Mutating a minibinder against Protein rrf2

The binder covered a largely helical surface of Protein rrf2 from Thermodesulfobacteriota. Hydrophobic side chains ran along a target helix and continued onto the nearby N-terminus and loops, with charged residues at the edges.

Target sequence: MKLSTRSRYGVRLILDLALHGHEGPVRLGVVAQRQGIGIKYLEQIIIPLKKANYVASVRGPKGGHMLTRPSEEITVGEIVKLMEGGLRLTRCINYPGECQRSDQCVTRILWKEATEAIHERLDSITFKELMNRSSSWDTPKACGLESEKP

Starting binder, 64 residues: GDEDEDEDIMMMLLLLLVYFEKARKAGDKEGVERIKRYFEAFKAKHGDRLREMFEFFEFLLSVD

A model of the two together, with the target as the first chain:
Amino acid sequence: MKLSTRSRYGVRLILDLALHGHEGPVRLGVVAQRQGIGIKYLEQIIIPLKKANYVASVRGPKGGHMLTRPSEEITVGEIVKLMEGGLRLTRCINYPGECQRSDQCVTRILWKEATEAIHERLDSITFKELMNRSSSWDTPKACGLESEKP
Amino acid sequence: GDEDEDEDIMMMLLLLLVYFEKARKAGDKEGVERIKRYFEAFKAKHGDRLREMFEFFEFLLSVD
């Protein structure tokens, strides 16, 4: 069980803009450096965020990227859903017809309930709440949002 | 085998998550704290296995 790479990086990109956007637009290269994420990968994931109007670009020498909404109005669950990577638990939950063992019915119900609980939890977490915990997040591996190498 | 142990650990983590969410939604602060304590003990015993899953679960528990 884990978030996809796209979902994790999407969350970390939004969080970085929330933390540092009060000083004006943030350059994507600066986000890449702070987060330890490849700049080319961030360029890929910012596109759907801009299309969905979570991020706006500002041109010019002081340009960069900024949030279009307050951090308290954006949930982790929204970003995870937008990134299309979602949460993957088992094949049985995502593809019910592929489970053929009789004892898997009870296990499948638990996996389904756990998946729903995770989504409900992510939908209840705003980026303002993540910002309040960011000092404990200076080490990403402790929060389950650790980056994967490209 | 190791795959069987990982499945058992994963099933326990899923059960903990389901009960955590039920306690959290019900406002059962004592229940939430019991589940957090169980999780920490479980992590201490098994946390070298399924590290990403333990880290993700820890994040879900810690954002309160």

The binder met this surface with helix 1, helix 3 and its C-terminal tail. Each step made a mutation in the parent, meaning the best design so far. Every structure and every effect on binding described here came from computation rather than experiment.

Step 1. Judged against the parent, the F56Q variant's predicted hold on the target was looser. Phe56, in binder helix 3, had rested against the target's Met1, Leu3, Leu87 and Ile118. With glutamine there, the binder could not be placed reliably. A polar amide was probably a poor substitute for a ring among these hydrophobic side chains.

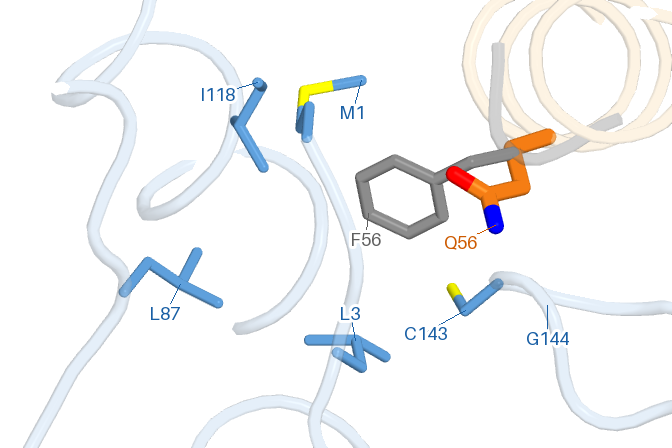
F56Q near target Met1, Leu3, Leu87 and Ile118, with the old side chain gray, the new one orange and target residues blue. In every panel, a dashed line is a polar contact in that particular model; the text goes by what most predictions agree on, which may be fewer bonds.

Step 2. Given G1D, the model expected diminished binding. Gly1, at the binder's N-terminus, had made no consistent contact with the target, and the variant's position was uncertain. The mutation added charge to an already acidic stretch, but the contacts did not explain the result.

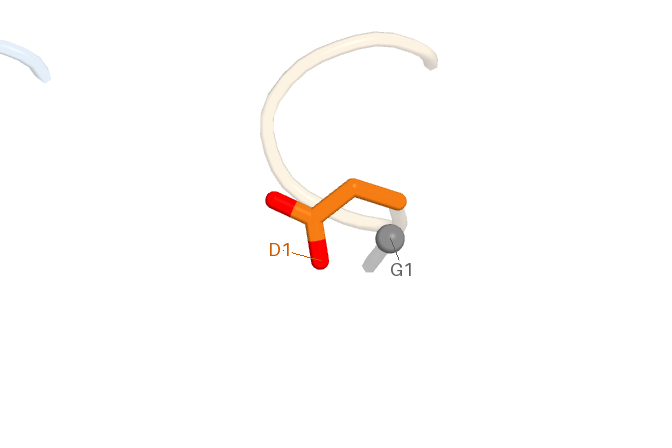
G1D, with no target residue near enough to be drawn.

Step 3. E21N greatly enhanced predicted binding. Glu21, in binder helix 1, had touched the target's Ala117 and Arg121 while lying close to the like charge of Glu120. Asn21 kept the Ala117 contact and formed a hydrogen bond to Glu120, against which binder Lys25 now also rested. The likely benefit was that a neutral amide replaced repulsion with a favorable polar interaction. This variant became the parent.

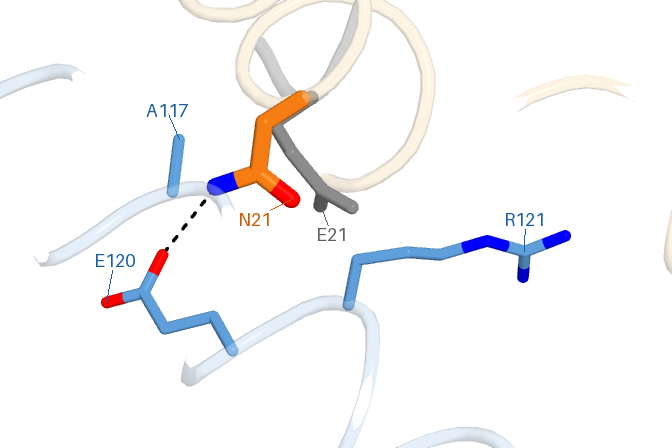
E21N beside target Ala117, Glu120 and Arg121.

Step 4. The D64W variant's modelled grip was far looser than the parent's. Asp64, the binder's last residue, had only grazed target Arg121 in the parent, and tryptophan left the binder without a dependable placement. A bulky, nonpolar ring may have suited this charged edge poorly, although so light an original contact hardly accounted for the size of the loss.

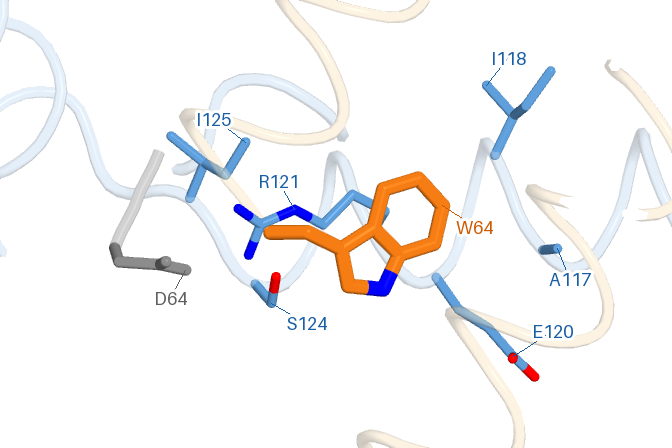
D64W laid onto the parent's pose, near target Glu120, Arg121, Ser124 and Ile125.

Step 5. With F56V, the expected binding was much diminished. The ring of binder Phe56 had reached target Met1, Leu3, Leu87 and Ile118, whereas the valine variant yielded no trustworthy complex. Valine is hydrophobic but short, and its branching near the backbone is unfavorable in helices. Together with step 1, this suggested that the site needed size as well as nonpolar character.

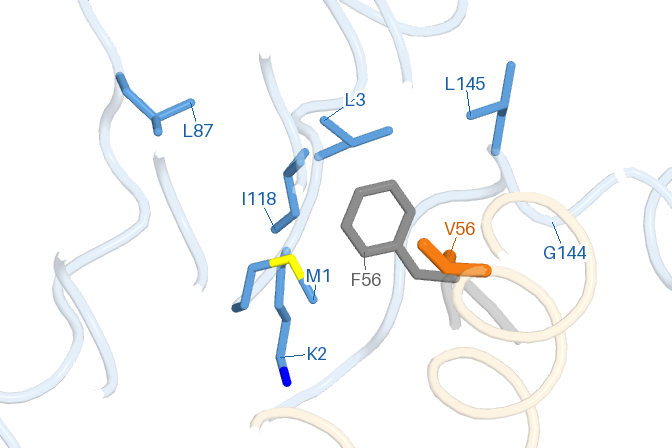
F56V among target Met1, Leu3, Leu87 and Ile118.

Step 6. F59Y sharply reduced predicted binding. Phe59, in binder helix 3, had lain against target Ile125, Leu130 and Cys143. Tyrosine added only a hydroxyl, yet the model could no longer settle on a binding position. That polar group may have found neither room nor a hydrogen-bonding partner on this nonpolar patch.

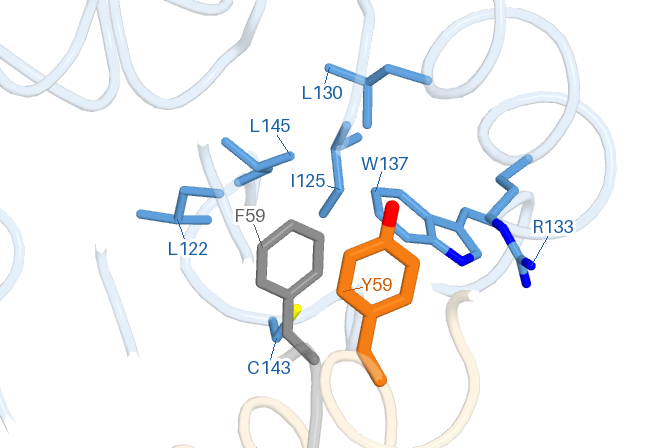
F59Y near target Ile125, Leu130 and Cys143.

Step 7. Relative to the parent, L14F loosened the computed hold on the target. Leu14, in binder helix 1, had fitted among target Met1, Leu110, Trp111 and Ala114. Phenylalanine kept these contacts except for Met1. Elsewhere, binder Met10 lost touch with target Trp111, and binder Lys25 stopped resting against target Glu120. The larger, flatter side chain seemed to fit less well.

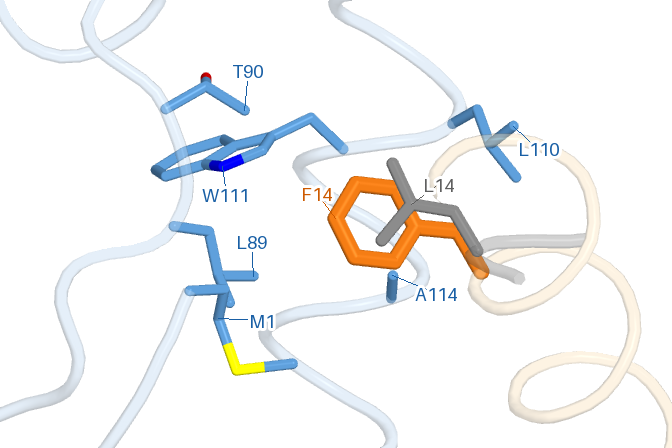
L14F among target Met1, Leu110, Trp111 and Ala114.

Step 8. Given L14Q, the model anticipated much weaker binding. Gln14 retained leucine's contacts with target Met1 and Ala114 but gave up Leu110 and Trp111, and the binder shifted. Binder Met10 also left Trp111, while binder Phe56 picked up target Leu122. An amide was presumably costly to bury on this hydrophobic face.

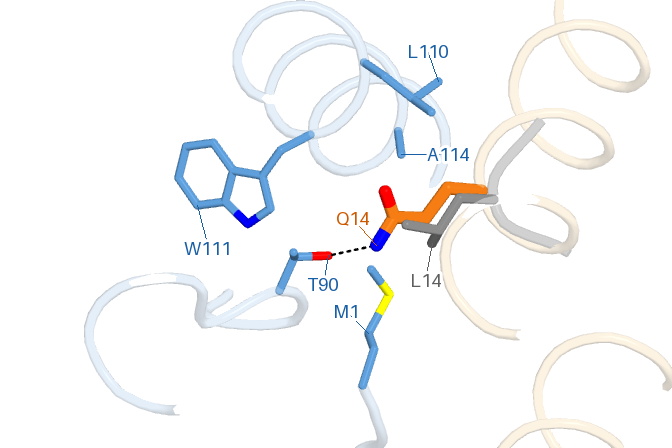
L14Q near target Met1, Leu110, Trp111 and Ala114.

Step 9. Predicted binding was greatly diminished by F20L. Phe20, in binder helix 1, had leaned on target Arg121, which Leu20 did not steadily reach. Binder Leu60 lost its contact with target Leu122 and binder Lys25 no longer leaned on target Glu120, although binder Ser62 gained a backbone hydrogen bond to target Arg133. Aromatic rings can interact favorably with arginine's flat, charged end, which may be what leucine could not supply.

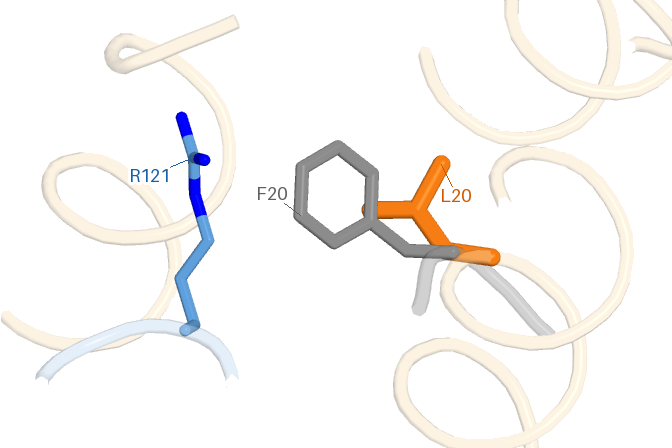
F20L beside target Arg121.

Step 10. Compared with the parent, the L14A variant was predicted to hold the target more loosely. Ala14 still touched target Leu110 and Trp111 but lost Met1 and Ala114. Binder Leu17 gained a contact with target Ala117, while binder Lys25 again stopped resting on target Glu120. With larger, smaller and polar replacements all scoring below it, leucine appeared to match this site in both shape and chemistry.

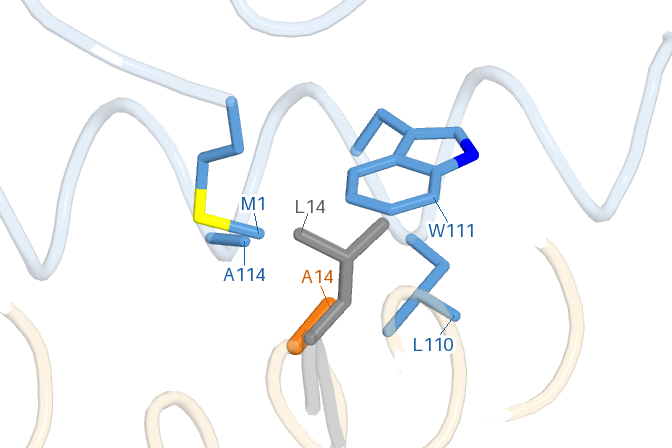
L14A near target Met1, Leu110, Trp111 and Ala114.

Step 11. With D64Q, the expected binding was essentially unaltered. Gln64 brushed target Arg121 just as lightly as aspartate had, and binder Glu52 no longer sat near the like charge of target Glu148. A neutral polar side chain thus seemed able to stand in for the acid. The parent was retained.

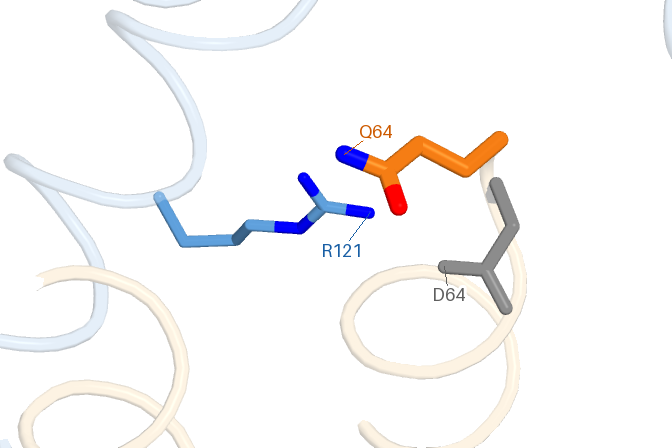
D64Q beside target Arg121.

Step 12. L17I enhanced predicted binding. Leu17, in binder helix 1, had contacted target Ile118, and isoleucine reached Ala114 as well. Binder Phe57 also came against Ile118, suggesting that the differently branched side chain allowed a closer hydrophobic fit. Binder Lys25 ceased to rest on target Glu120 here too, so that loss alone probably did not explain the earlier declines. The new parent carried E21N/L17I.

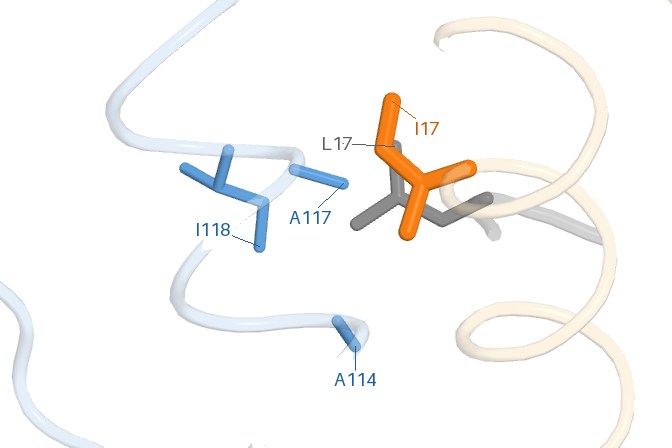
L17I beside target Ala114, Ala117 and Ile118.

Step 13. Against this parent, the D64L variant's modelled hold was far looser. Binder Asp64 had made only glancing contact with target Arg121, Glu129 and Arg133, and with leucine the binder's location was unclear. Tryptophan had fared similarly while glutamine was tolerated, which pointed to a preference for a polar residue among these charges.

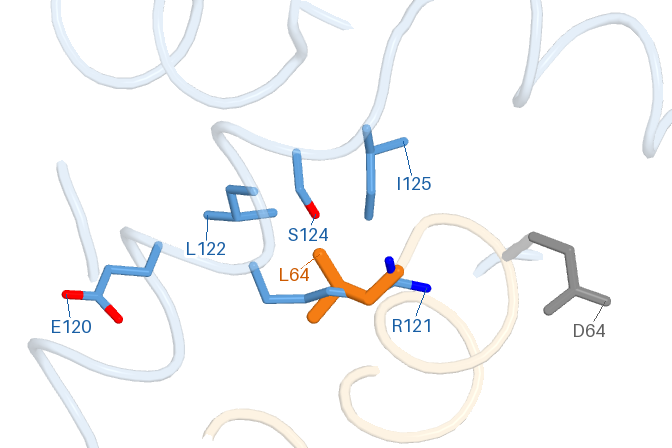
D64L laid onto the parent's pose, near target Glu120, Arg121, Ser124 and Ile125.

Step 14. Given F59K, the model expected reduced binding. Lys59 abandoned phenylalanine's contacts with target Ile125, Leu130 and Cys143, instead touching Trp137 and forming a salt bridge with Asp138. Binder Val63 also reached Trp137. The new interactions apparently did not repay the lost hydrophobic ones, and, as with tyrosine, a polar tip seemed ill suited to the original patch.

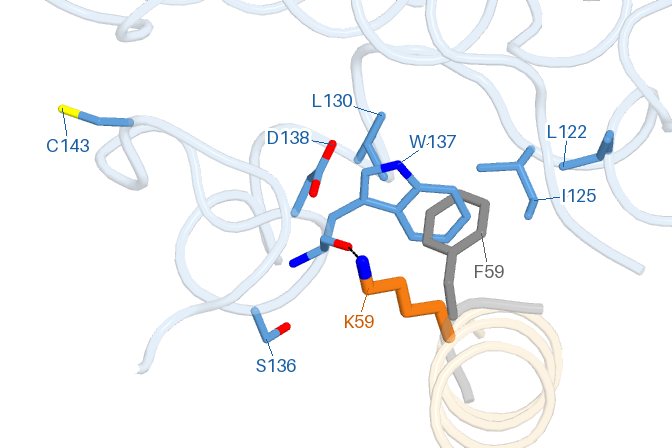
F59K near target Ile125, Leu130, Trp137, Asp138 and Cys143.

Step 15. F56R severely weakened predicted binding. In this parent, binder Phe56 had nestled against target Leu3, Leu87 and Ile118, but the arginine variant could not be positioned with any certainty. Arginine offered size, yet brought a charge into hydrophobic surroundings. Like glutamine and valine, it lacked the broad nonpolar ring this site seemed to favor.

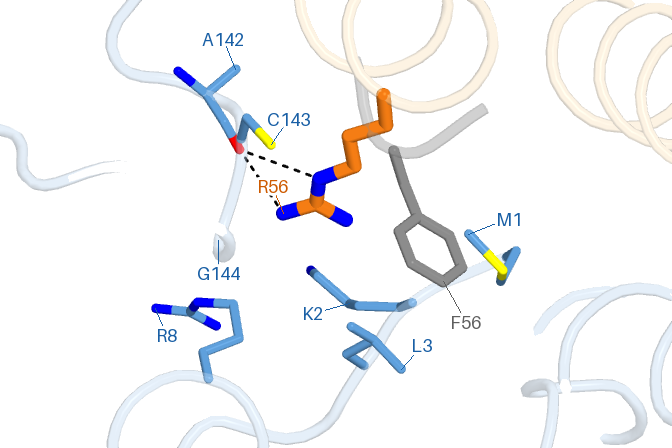
F56R near target Met1, Lys2, Leu3 and Arg8.

Step 16. Judged against the parent, the V63F variant's computed grip was firmer. Val63, in the binder's tail, had touched target Ile125 and made a backbone hydrogen bond to Arg121. Phe63 preserved both and extended to Glu129, Leu130 and Arg133. The ring probably helped by covering leucine and the nonpolar stems of its charged neighbors. V63F was carried forward.

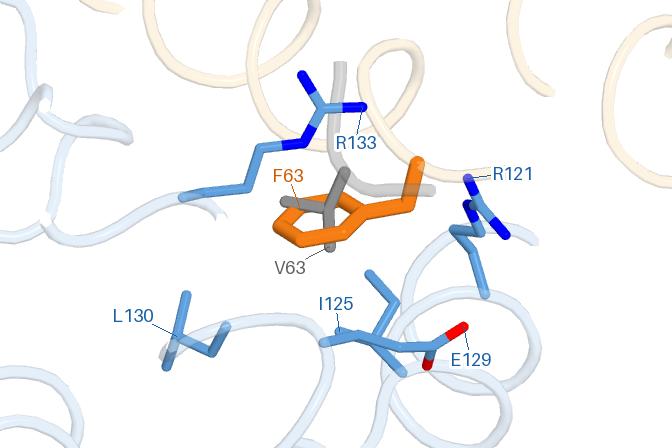
V63F among target Arg121, Ile125, Glu129, Leu130 and Arg133.

Step 17. With S62M, the expected binding was about the same. Ser62, at the end of binder helix 3, had made a backbone hydrogen bond to target Arg133, which Met62 merely skimmed. Binder Phe59 gained a contact with target Ile125, perhaps offsetting that loss. The parent was kept.

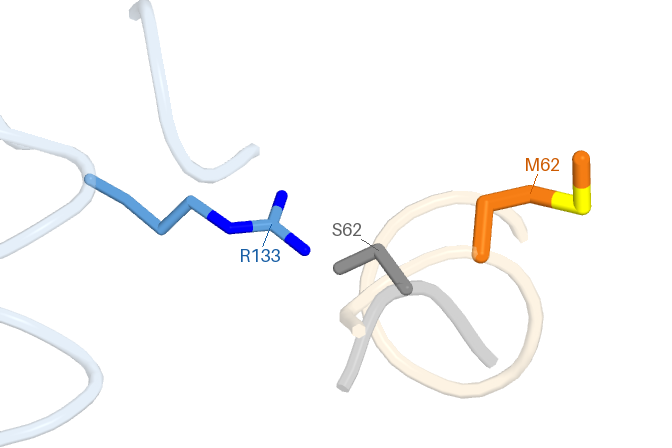
S62M beside target Arg133.

The best design overall carried E21N/L17I/V63F. It was predicted to bind far better than the starting binder, and its interface was modelled with confidence.

Final binder: GDEDEDEDIMMMLLLLIVYFNKARKAGDKEGVERIKRYFEAFKAKHGDRLREMFEFFEFLLSFD

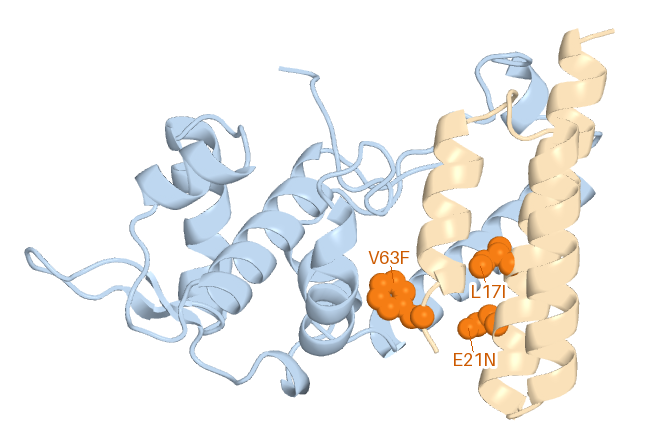
The whole final complex, with the target pale blue, the binder pale orange and side chains that differ from the start as orange spheres.

The predictions favored a well-fitted hydrophobic center. In binder helix 1, that meant leucine at 14 against target Met1, Leu110, Trp111 and Ala114, and isoleucine at 17 against Ala114 and Ile118. In helix 3 and the tail, it meant phenylalanine at 56 over target Leu3, Leu87 and Ile118, at 59 by Leu130 and Cys143, and at 63 by Ile125 and Leu130. Binder Met11, Val18 and Leu60 also lined the interface, but were not varied.

At the charged edge, the predictions favored a ring at binder position 20 beside target Arg121, a neutral hydrogen-bond donor at 21 facing target Glu120, and a polar residue at 64. They argued against an acid at binder position 21 or 1, polar or charged substitutions at 14, 56 and 59, smaller side chains at 14, 20 and 56, extra bulk at 14, and large hydrophobic residues at the C-terminus.